User: The site on this toxin from Alphaproteobacteria sets acidic helical surfaces beside strands and loops with exposed aromatic rings. How can a two-helix minibinder suit both kinds of chemistry?

Target: MKALSFSPRAEADIDGIWDYSAENWGPDQADRYTDEIRDACHALASGGKQGRVTNVRPGYRKCPTGSHVIYFRDRGDWLEIIRVLHTAQDAERHL

Starting binder: SNEILEIIESYIERIIEVAEELVRKLRDGELGSEEKREIVKRAIRRLKFLTSILISFIELYASQ

Structure prediction before any mutation:
Amino acid sequence: MKALSFSPRAEADIDGIWDYSAENWGPDQADRYTDEIRDACHALASGGKQGRVTNVRPGYRKCPTGSHVIYFRDRGDWLEIIRVLHTAQDAERHL
Amino acid sequence: SNEILEIIESYIERIIEVAEELVRKLRDGELGSEEKREIVKRAIRRLKFLTSILISFIELYASQ
């Protein structure tokens, strides 16, 4: 099982998702939703999820989860989460 | 490897930031006890998560 890291921007993405979710649906729902995102990230690192190749950047893959898309790359010995963007966001502008 | 150590260092810094933010929020005289309870709950979840990542990278370093 590969180790998992989150870029500073991915950390900020998840914090923002939590804040938005808590404001609209309360902190318990925000916890559940961001836990789903983190669980998907761990599944990508363990091989339980594969994701798809994306043409936005060489070597990047993506995996949808809920209303968001996890962008990540394989660093050999660990998986790096680059961004967690809303499905409506333009990945080319935000990566 | 130097890159793994840099990642370890970054997570140490992140954990410190979360802990410092927690103390600052708990000292805020305008927050009620229910608000503080939720802040503590979120901080504990964040610290557990960050610490698990830190440990996994320490283990990765040791396996090199």

Expert: We can compare each mutant with the working design, the best one so far. All structures and binding effects here are model predictions, so experiments might show something different.

User: What does the binder edit R45K do?

Expert: R45, on helix 2, rests against target D31 and forms salt bridges with D31 and D35. The edit is predicted to be neutral and is not kept. Lysine makes both bridges, suggesting that either cation serves, though binder K41 loses its bridge to D31.

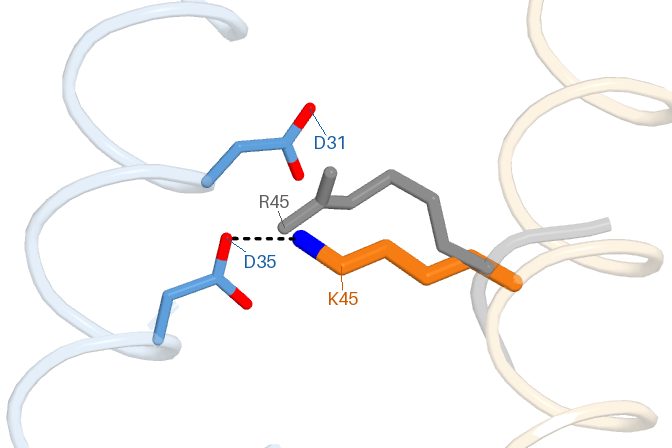
R45K beside target D31 and D35, with old side chains gray, new ones orange and target residues blue in the close-ups. The close-ups each come from a single predicted structure, whose polar contacts are dashed; the description keeps to bonds found in a majority of the models.

User: And R45E with R46G?

Expert: Alongside R45's bridges, binder R46 pairs with target D15. This mutant underperforms badly in silico. E45 puts negative charge near D31, G46 makes no lasting contact, and binder R42 loses its bridges to target D15 and D19. Repulsion, lost pairing and glycine's helix-loosening tendency may all contribute.

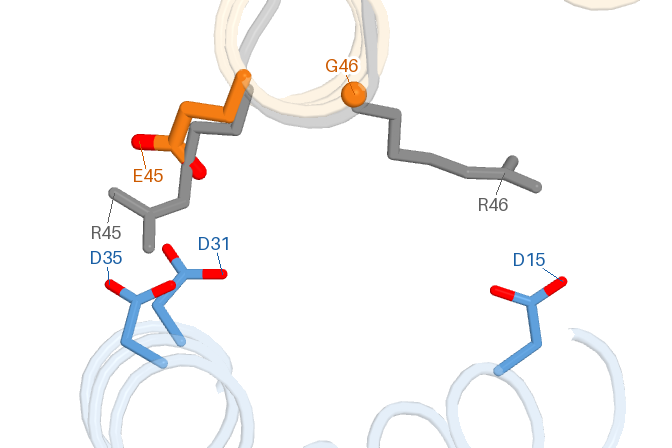
R45E and R46G with target D15, D31 and D35.

User: On helix 1, Y11 hydrogen-bonds to the backbone of target F6. What about Y11Q?

Expert: It is predicted to be neutral, so tyrosine stays. Q11 only grazes target E11, while binder R45 gains a hydrogen bond to the target D31 backbone. The tyrosine's bond seems dispensable here, or is compensated.

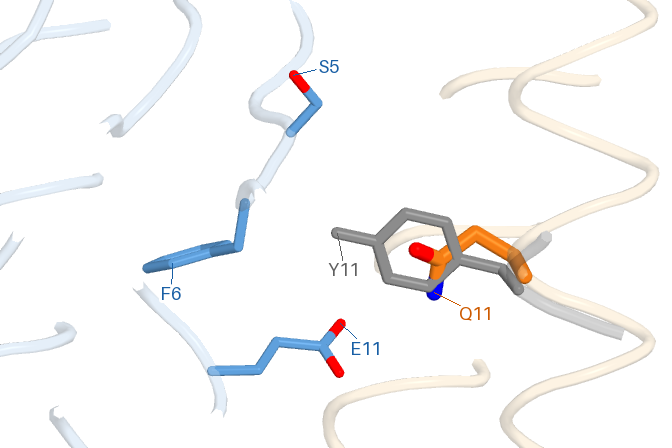
Y11Q near target S5, F6 and E11.

User: F49, on helix 2, lies against target F6 and R38. How does F49Q fare?

Expert: It outperforms the start in silico and becomes the working design. Q49 keeps only the R38 contact, and binder R46 switches from target D15 to E11, near R38's like charge. A polar amide may suit this charged neighborhood better than a phenyl ring.

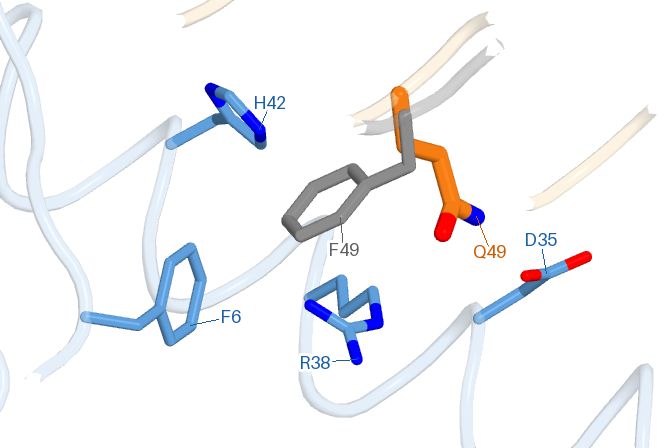
F49Q among target F6, D35, R38 and H42.

User: Suppose R45K, R46Y, Q49H and L60N come together.

Expert: On the target, R45 pairs with D31 and D35, R46 pairs with E11, Q49 touches R38, and L60 covers D77 and W78. The set is computed to be strongly unfavorable. K45 keeps both bridges, Y46 hydrogen-bonds to E11, and H49 to E11 and R38. However, N60 hardly reaches D77, and binder R42 loses target D15. Lost charge and packing plausibly outweigh the new bonds.

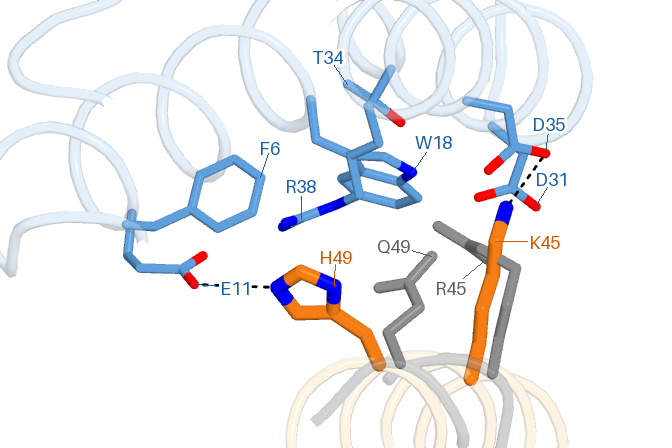
R45K and Q49H with target F6, E11, D31, D35 and R38.

User: I7 leans on target W78, and R45 still bridges its two aspartates. What about I7V with R45K?

Expert: The pair is predicted to be beneficial, and both edits carry forward. V7 and K45 keep those partners, and binder I4 now also meets W78. Since R45K alone is neutral in the starting design, the smaller valine may help by letting helix 1 settle around the ring, though it is never tested alone.

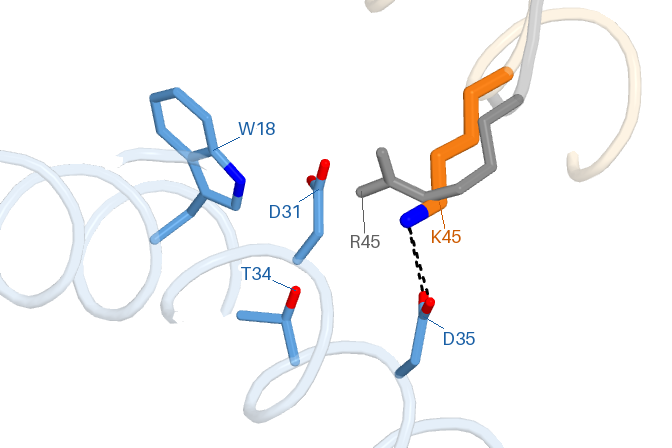
R45K beside target W18, D31, T34 and D35.

User: Y11 bonds to the target F6 backbone, and Q49 touches target R38. What follows from Y11S with Q49T?

Expert: The mutant underperforms by a wide margin in silico. S11 has no stable partner and T49 scarcely reaches R38. Binder R14 loses its bond to F6 and R46 its bridge to target E11, despite new bridges elsewhere. The shorter side chains probably leave the middle of the interface poorly supported.

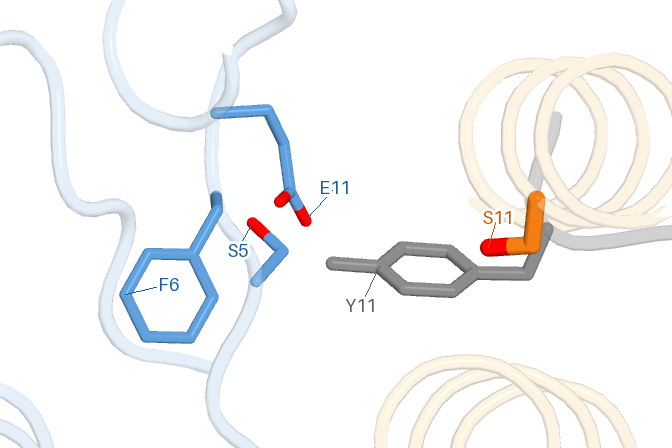
Y11S near target S5, F6 and E11.

User: How about E3Y and R14I, both on helix 1?

Expert: E3 pairs with target R75 and touches W78, while R14 hydrogen-bonds to the target F6 backbone. Together the edits are predicted to be highly deleterious. Y3 merely brushes its old partners, and I14 brushes target E11. Gains at binder Y11 and R46 apparently cannot replace the lost polar anchors.

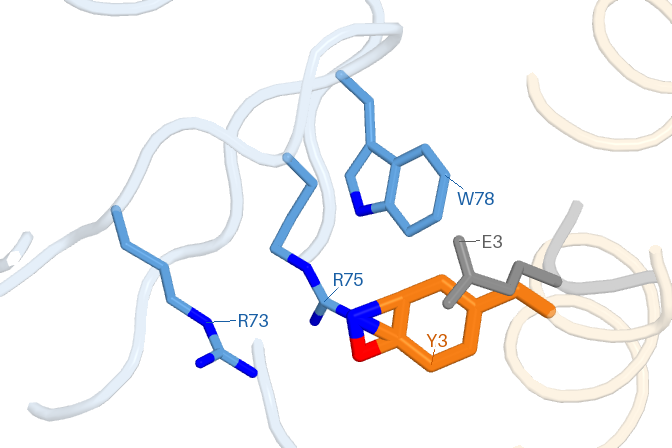
E3Y with target R73, R75 and W78.

User: What happens with R14K, R42N, R46H and F57Y?

Expert: R14 bonds to target F6, R42 rests on target W18, R46 pairs with target E11, and F57 nestles among target A3, L4, S5 and W78. The combination is computed to be very unfavorable. No reliable binding pose emerges, so contacts cannot explain the result or single out an edit.

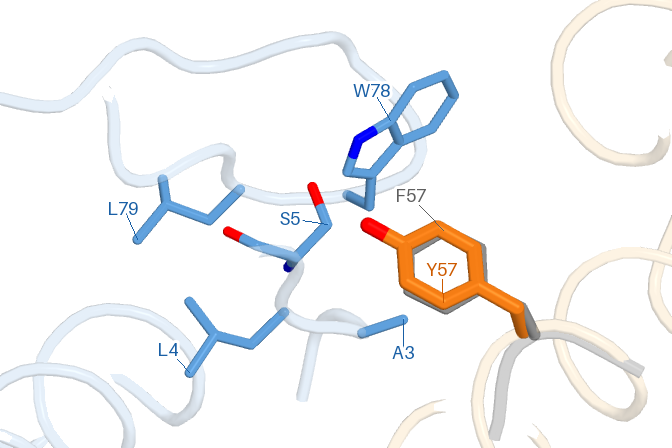
F57Y laid onto the earlier design's pose, near target A3, L4, S5 and W78.

User: And Y11K with F57Y, changing the tyrosine at target F6 and that same nestled ring?

Expert: In silico, this mutant greatly underperforms the working design. The binder docks differently, with K11 bridging to target D15 and Y57 against target P8 and A12. The added hydroxyl may fit the old niche poorly, or the new cation may draw the binder toward the acids.

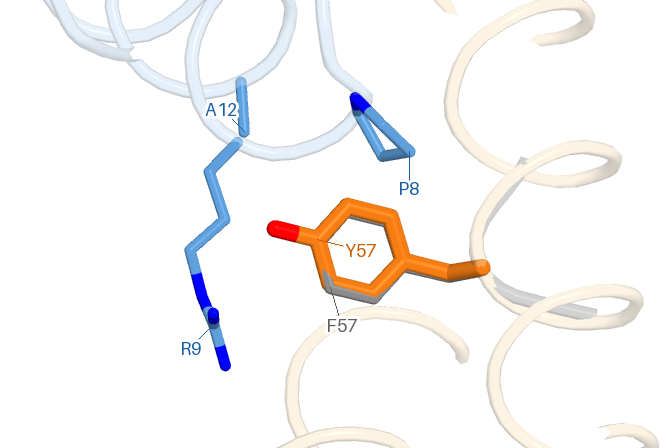
F57Y near target P8, R9 and A12, with the old binder laid onto the new pose.

User: What if Y11W accompanies R42M?

Expert: Y11 bonds to the target F6 backbone, and R42 lies on target W18. The pair is predicted to be severely deleterious. The binder cannot be placed with confidence, leaving no contacts to interpret. Crowding by the larger indole is one possibility.

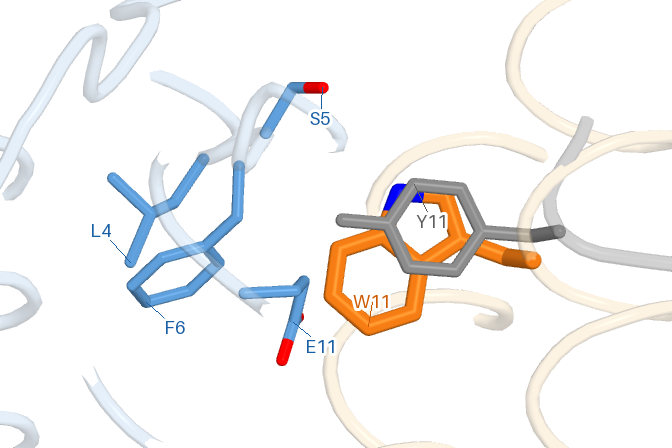
Y11W with target L4, S5, F6 and E11.

User: Binder E38 has no steady partner, while I53 sits against target F6. What do E38M and I53T do?

Expert: They are computed to be unfavorable. M38 gains contact with target P27, but T53 leaves F6 and only skims target L4. A small polar side chain probably covers the aromatic ring less well than isoleucine.

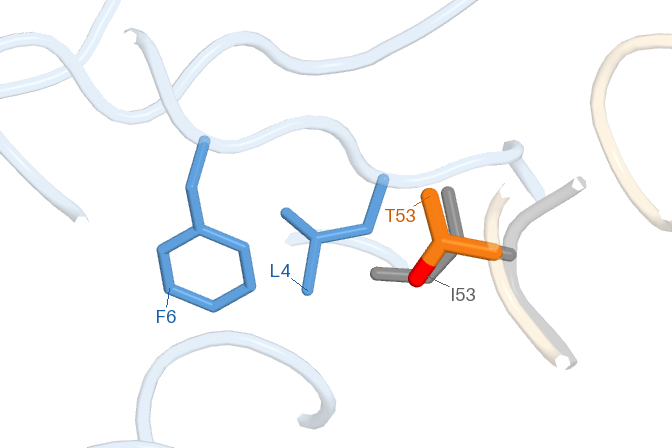
I53T beside target L4 and F6.

User: K48 makes no regular target contact, and Q49 touches target R38. What about K48R with Q49E?

Expert: The change is predicted to be neutral, and neither edit is adopted. R48 stays unengaged, while E49 forms a salt bridge with R38. The cost of bringing another carboxylate to an acidic surface may cancel that gain.

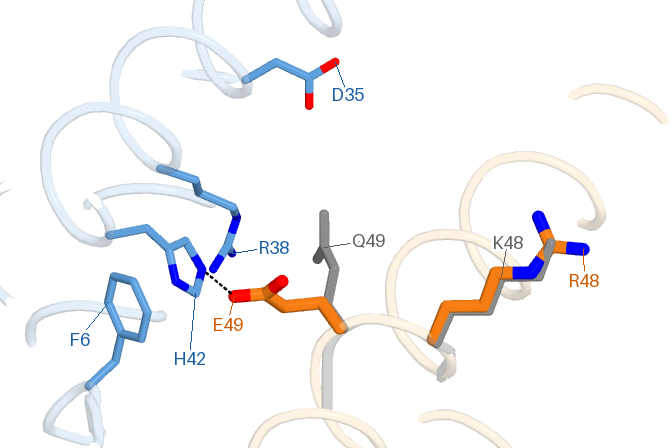
Q49E and K48R with target F6, D35, R38 and H42.

User: How do K25S, S33R, R46K and L50H fare together?

Expert: Of the old residues, only R46 steadily engages the target, pairing with E11 but lying close to positive R38. This mutant outperforms in silico and becomes the working design. K46 pairs with target D15, H50 grazes E11, and S25 and R33 make no lasting contact. Binder Q49 gains a hydrogen bond to R38, and binder E38 meets target P27. Relief of repulsion is a plausible reason, but no edit is isolated.

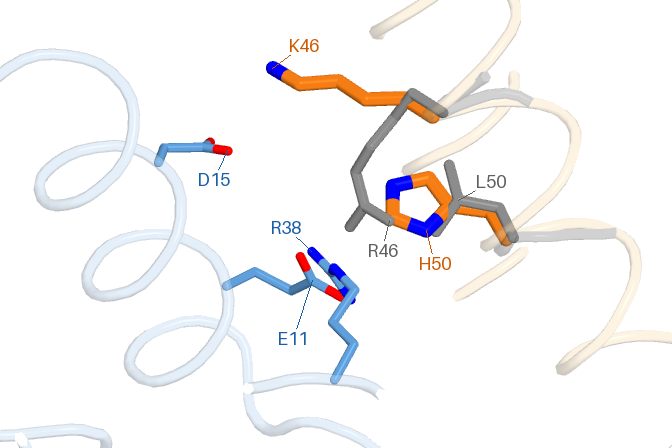
R46K and L50H near target E11, D15 and R38.

User: R14 bonds to the target F6 backbone, and K45 bridges target D31 and D35. What about R14K with K45L?

Expert: That pairing is computed to be strongly unfavorable. K14 preserves the backbone bond, whereas L45 loses touch with the target. Leaving the aspartates without this cation is the likelier cause.

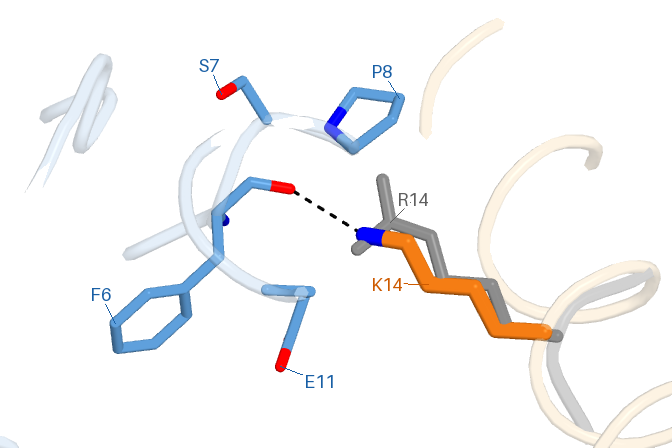
R14K with target F6, S7, P8 and E11.

User: What comes of Y11A, E38L, I53L and F57Y?

Expert: Y11 and I53 engage target F6, E38 touches target P27, and F57 occupies its niche beside target W78. The mutant underperforms in silico. A11 and L38 lose their contacts, while L53 still covers F6. Y57 touches target S5 and bonds to the F6 backbone but gives up A3, L4 and W78. Thinner packing may be responsible, along with the loss of binder Q49's hydrogen bond.

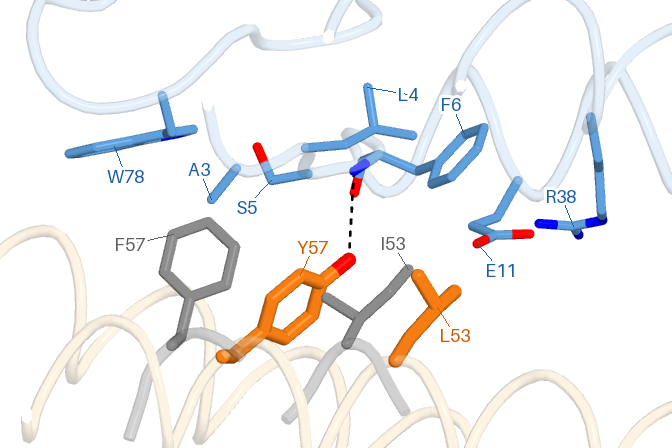
F57Y and I53L among target A3, L4, S5, F6 and W78.

User: Suppose K45R, K46R, Q49F and H50L restore the starting residues.

Expert: K45 and K46 pair with target aspartates, Q49 bonds to target R38, and H50 lightly touches target E11. The reversal is predicted to be highly deleterious. The arginines keep the bridges and L50 still grazes E11, but F49 lies against target F6 and R38 without a hydrogen bond. This fits a polar preference at 49, although the contacts hardly explain so large a drop.

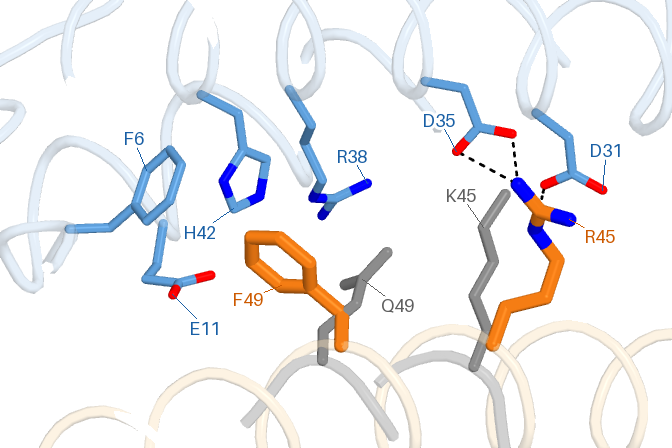
K45R and Q49F with target F6, D31, D35 and R38.

User: I4 touches target W78, and R42 now bridges target D15 and D19 while resting on W18. What about I4L with R42M?

Expert: The pair is predicted to be neutral and is not retained. Both new residues keep their tryptophan contacts, though the bridges vanish. Packing may matter more than charge at 42, which casts suspicion on Y11W in the earlier mutant containing R42M.

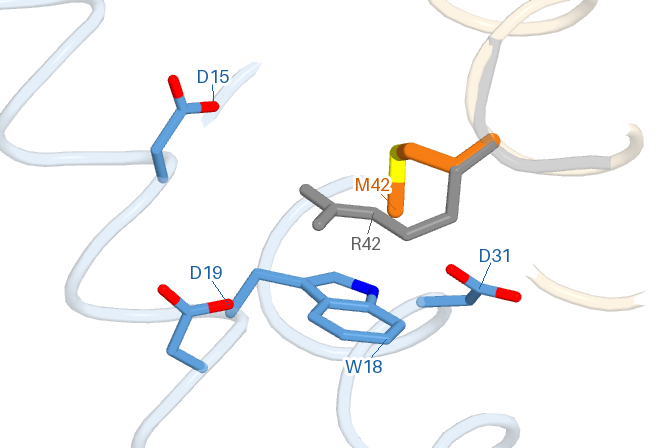
R42M beside target D15, W18, D19 and D31.

User: Which design comes out best overall?

Expert: The working design carrying I7V, K25S, S33R, R45K, R46K, F49Q and L50H far outperforms the start in silico, with a confidently predicted interface.

Final binder: SNEILEVIESYIERIIEVAEELVRSLRDGELGREEKREIVKRAIKKLKQHTSILISFIELYASQ

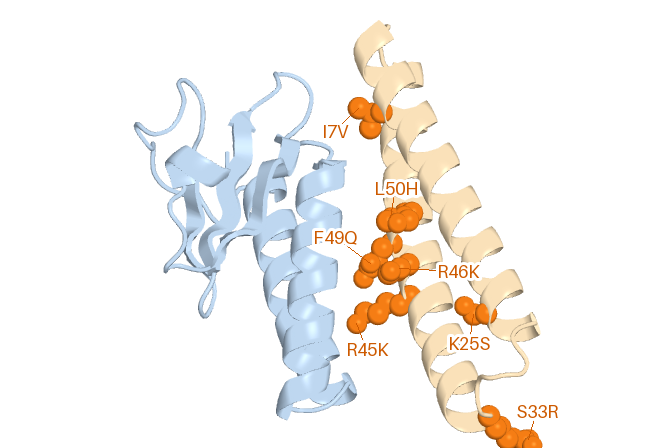
The final complex, with the target pale blue, the binder pale orange and side chains that differ from the start as orange spheres.

User: So what does this target want from a binder?

Expert: The predictions favor cations facing the target's acids: binder K41 at D28 and D31, K45 at D31 and D35, and K46 at D15. Binder position 42 appears to accept an uncharged chain that still covers target W18. Beside target R38, glutamine is favored over phenylalanine at binder position 49, and glutamate seems tolerated.

Along the strands and loops, the predictions favor nonpolar packing: binder I4, V7, F57 and L60 around target W78, and binder I53 on target F6. Polar contacts border this patch, with binder E3 pairing with target R75, and binder Y11 and R14 bonding to the F6 backbone, although glutamine at 11 is tolerated in the starting design.

They disfavor acidic or nonpolar residues at binder position 45, loss of the cation at 46, threonine at 53, tyrosine at 57, and very small or very bulky residues at 11. Each of these cautions comes from combined edits, so the individual costs remain inferences.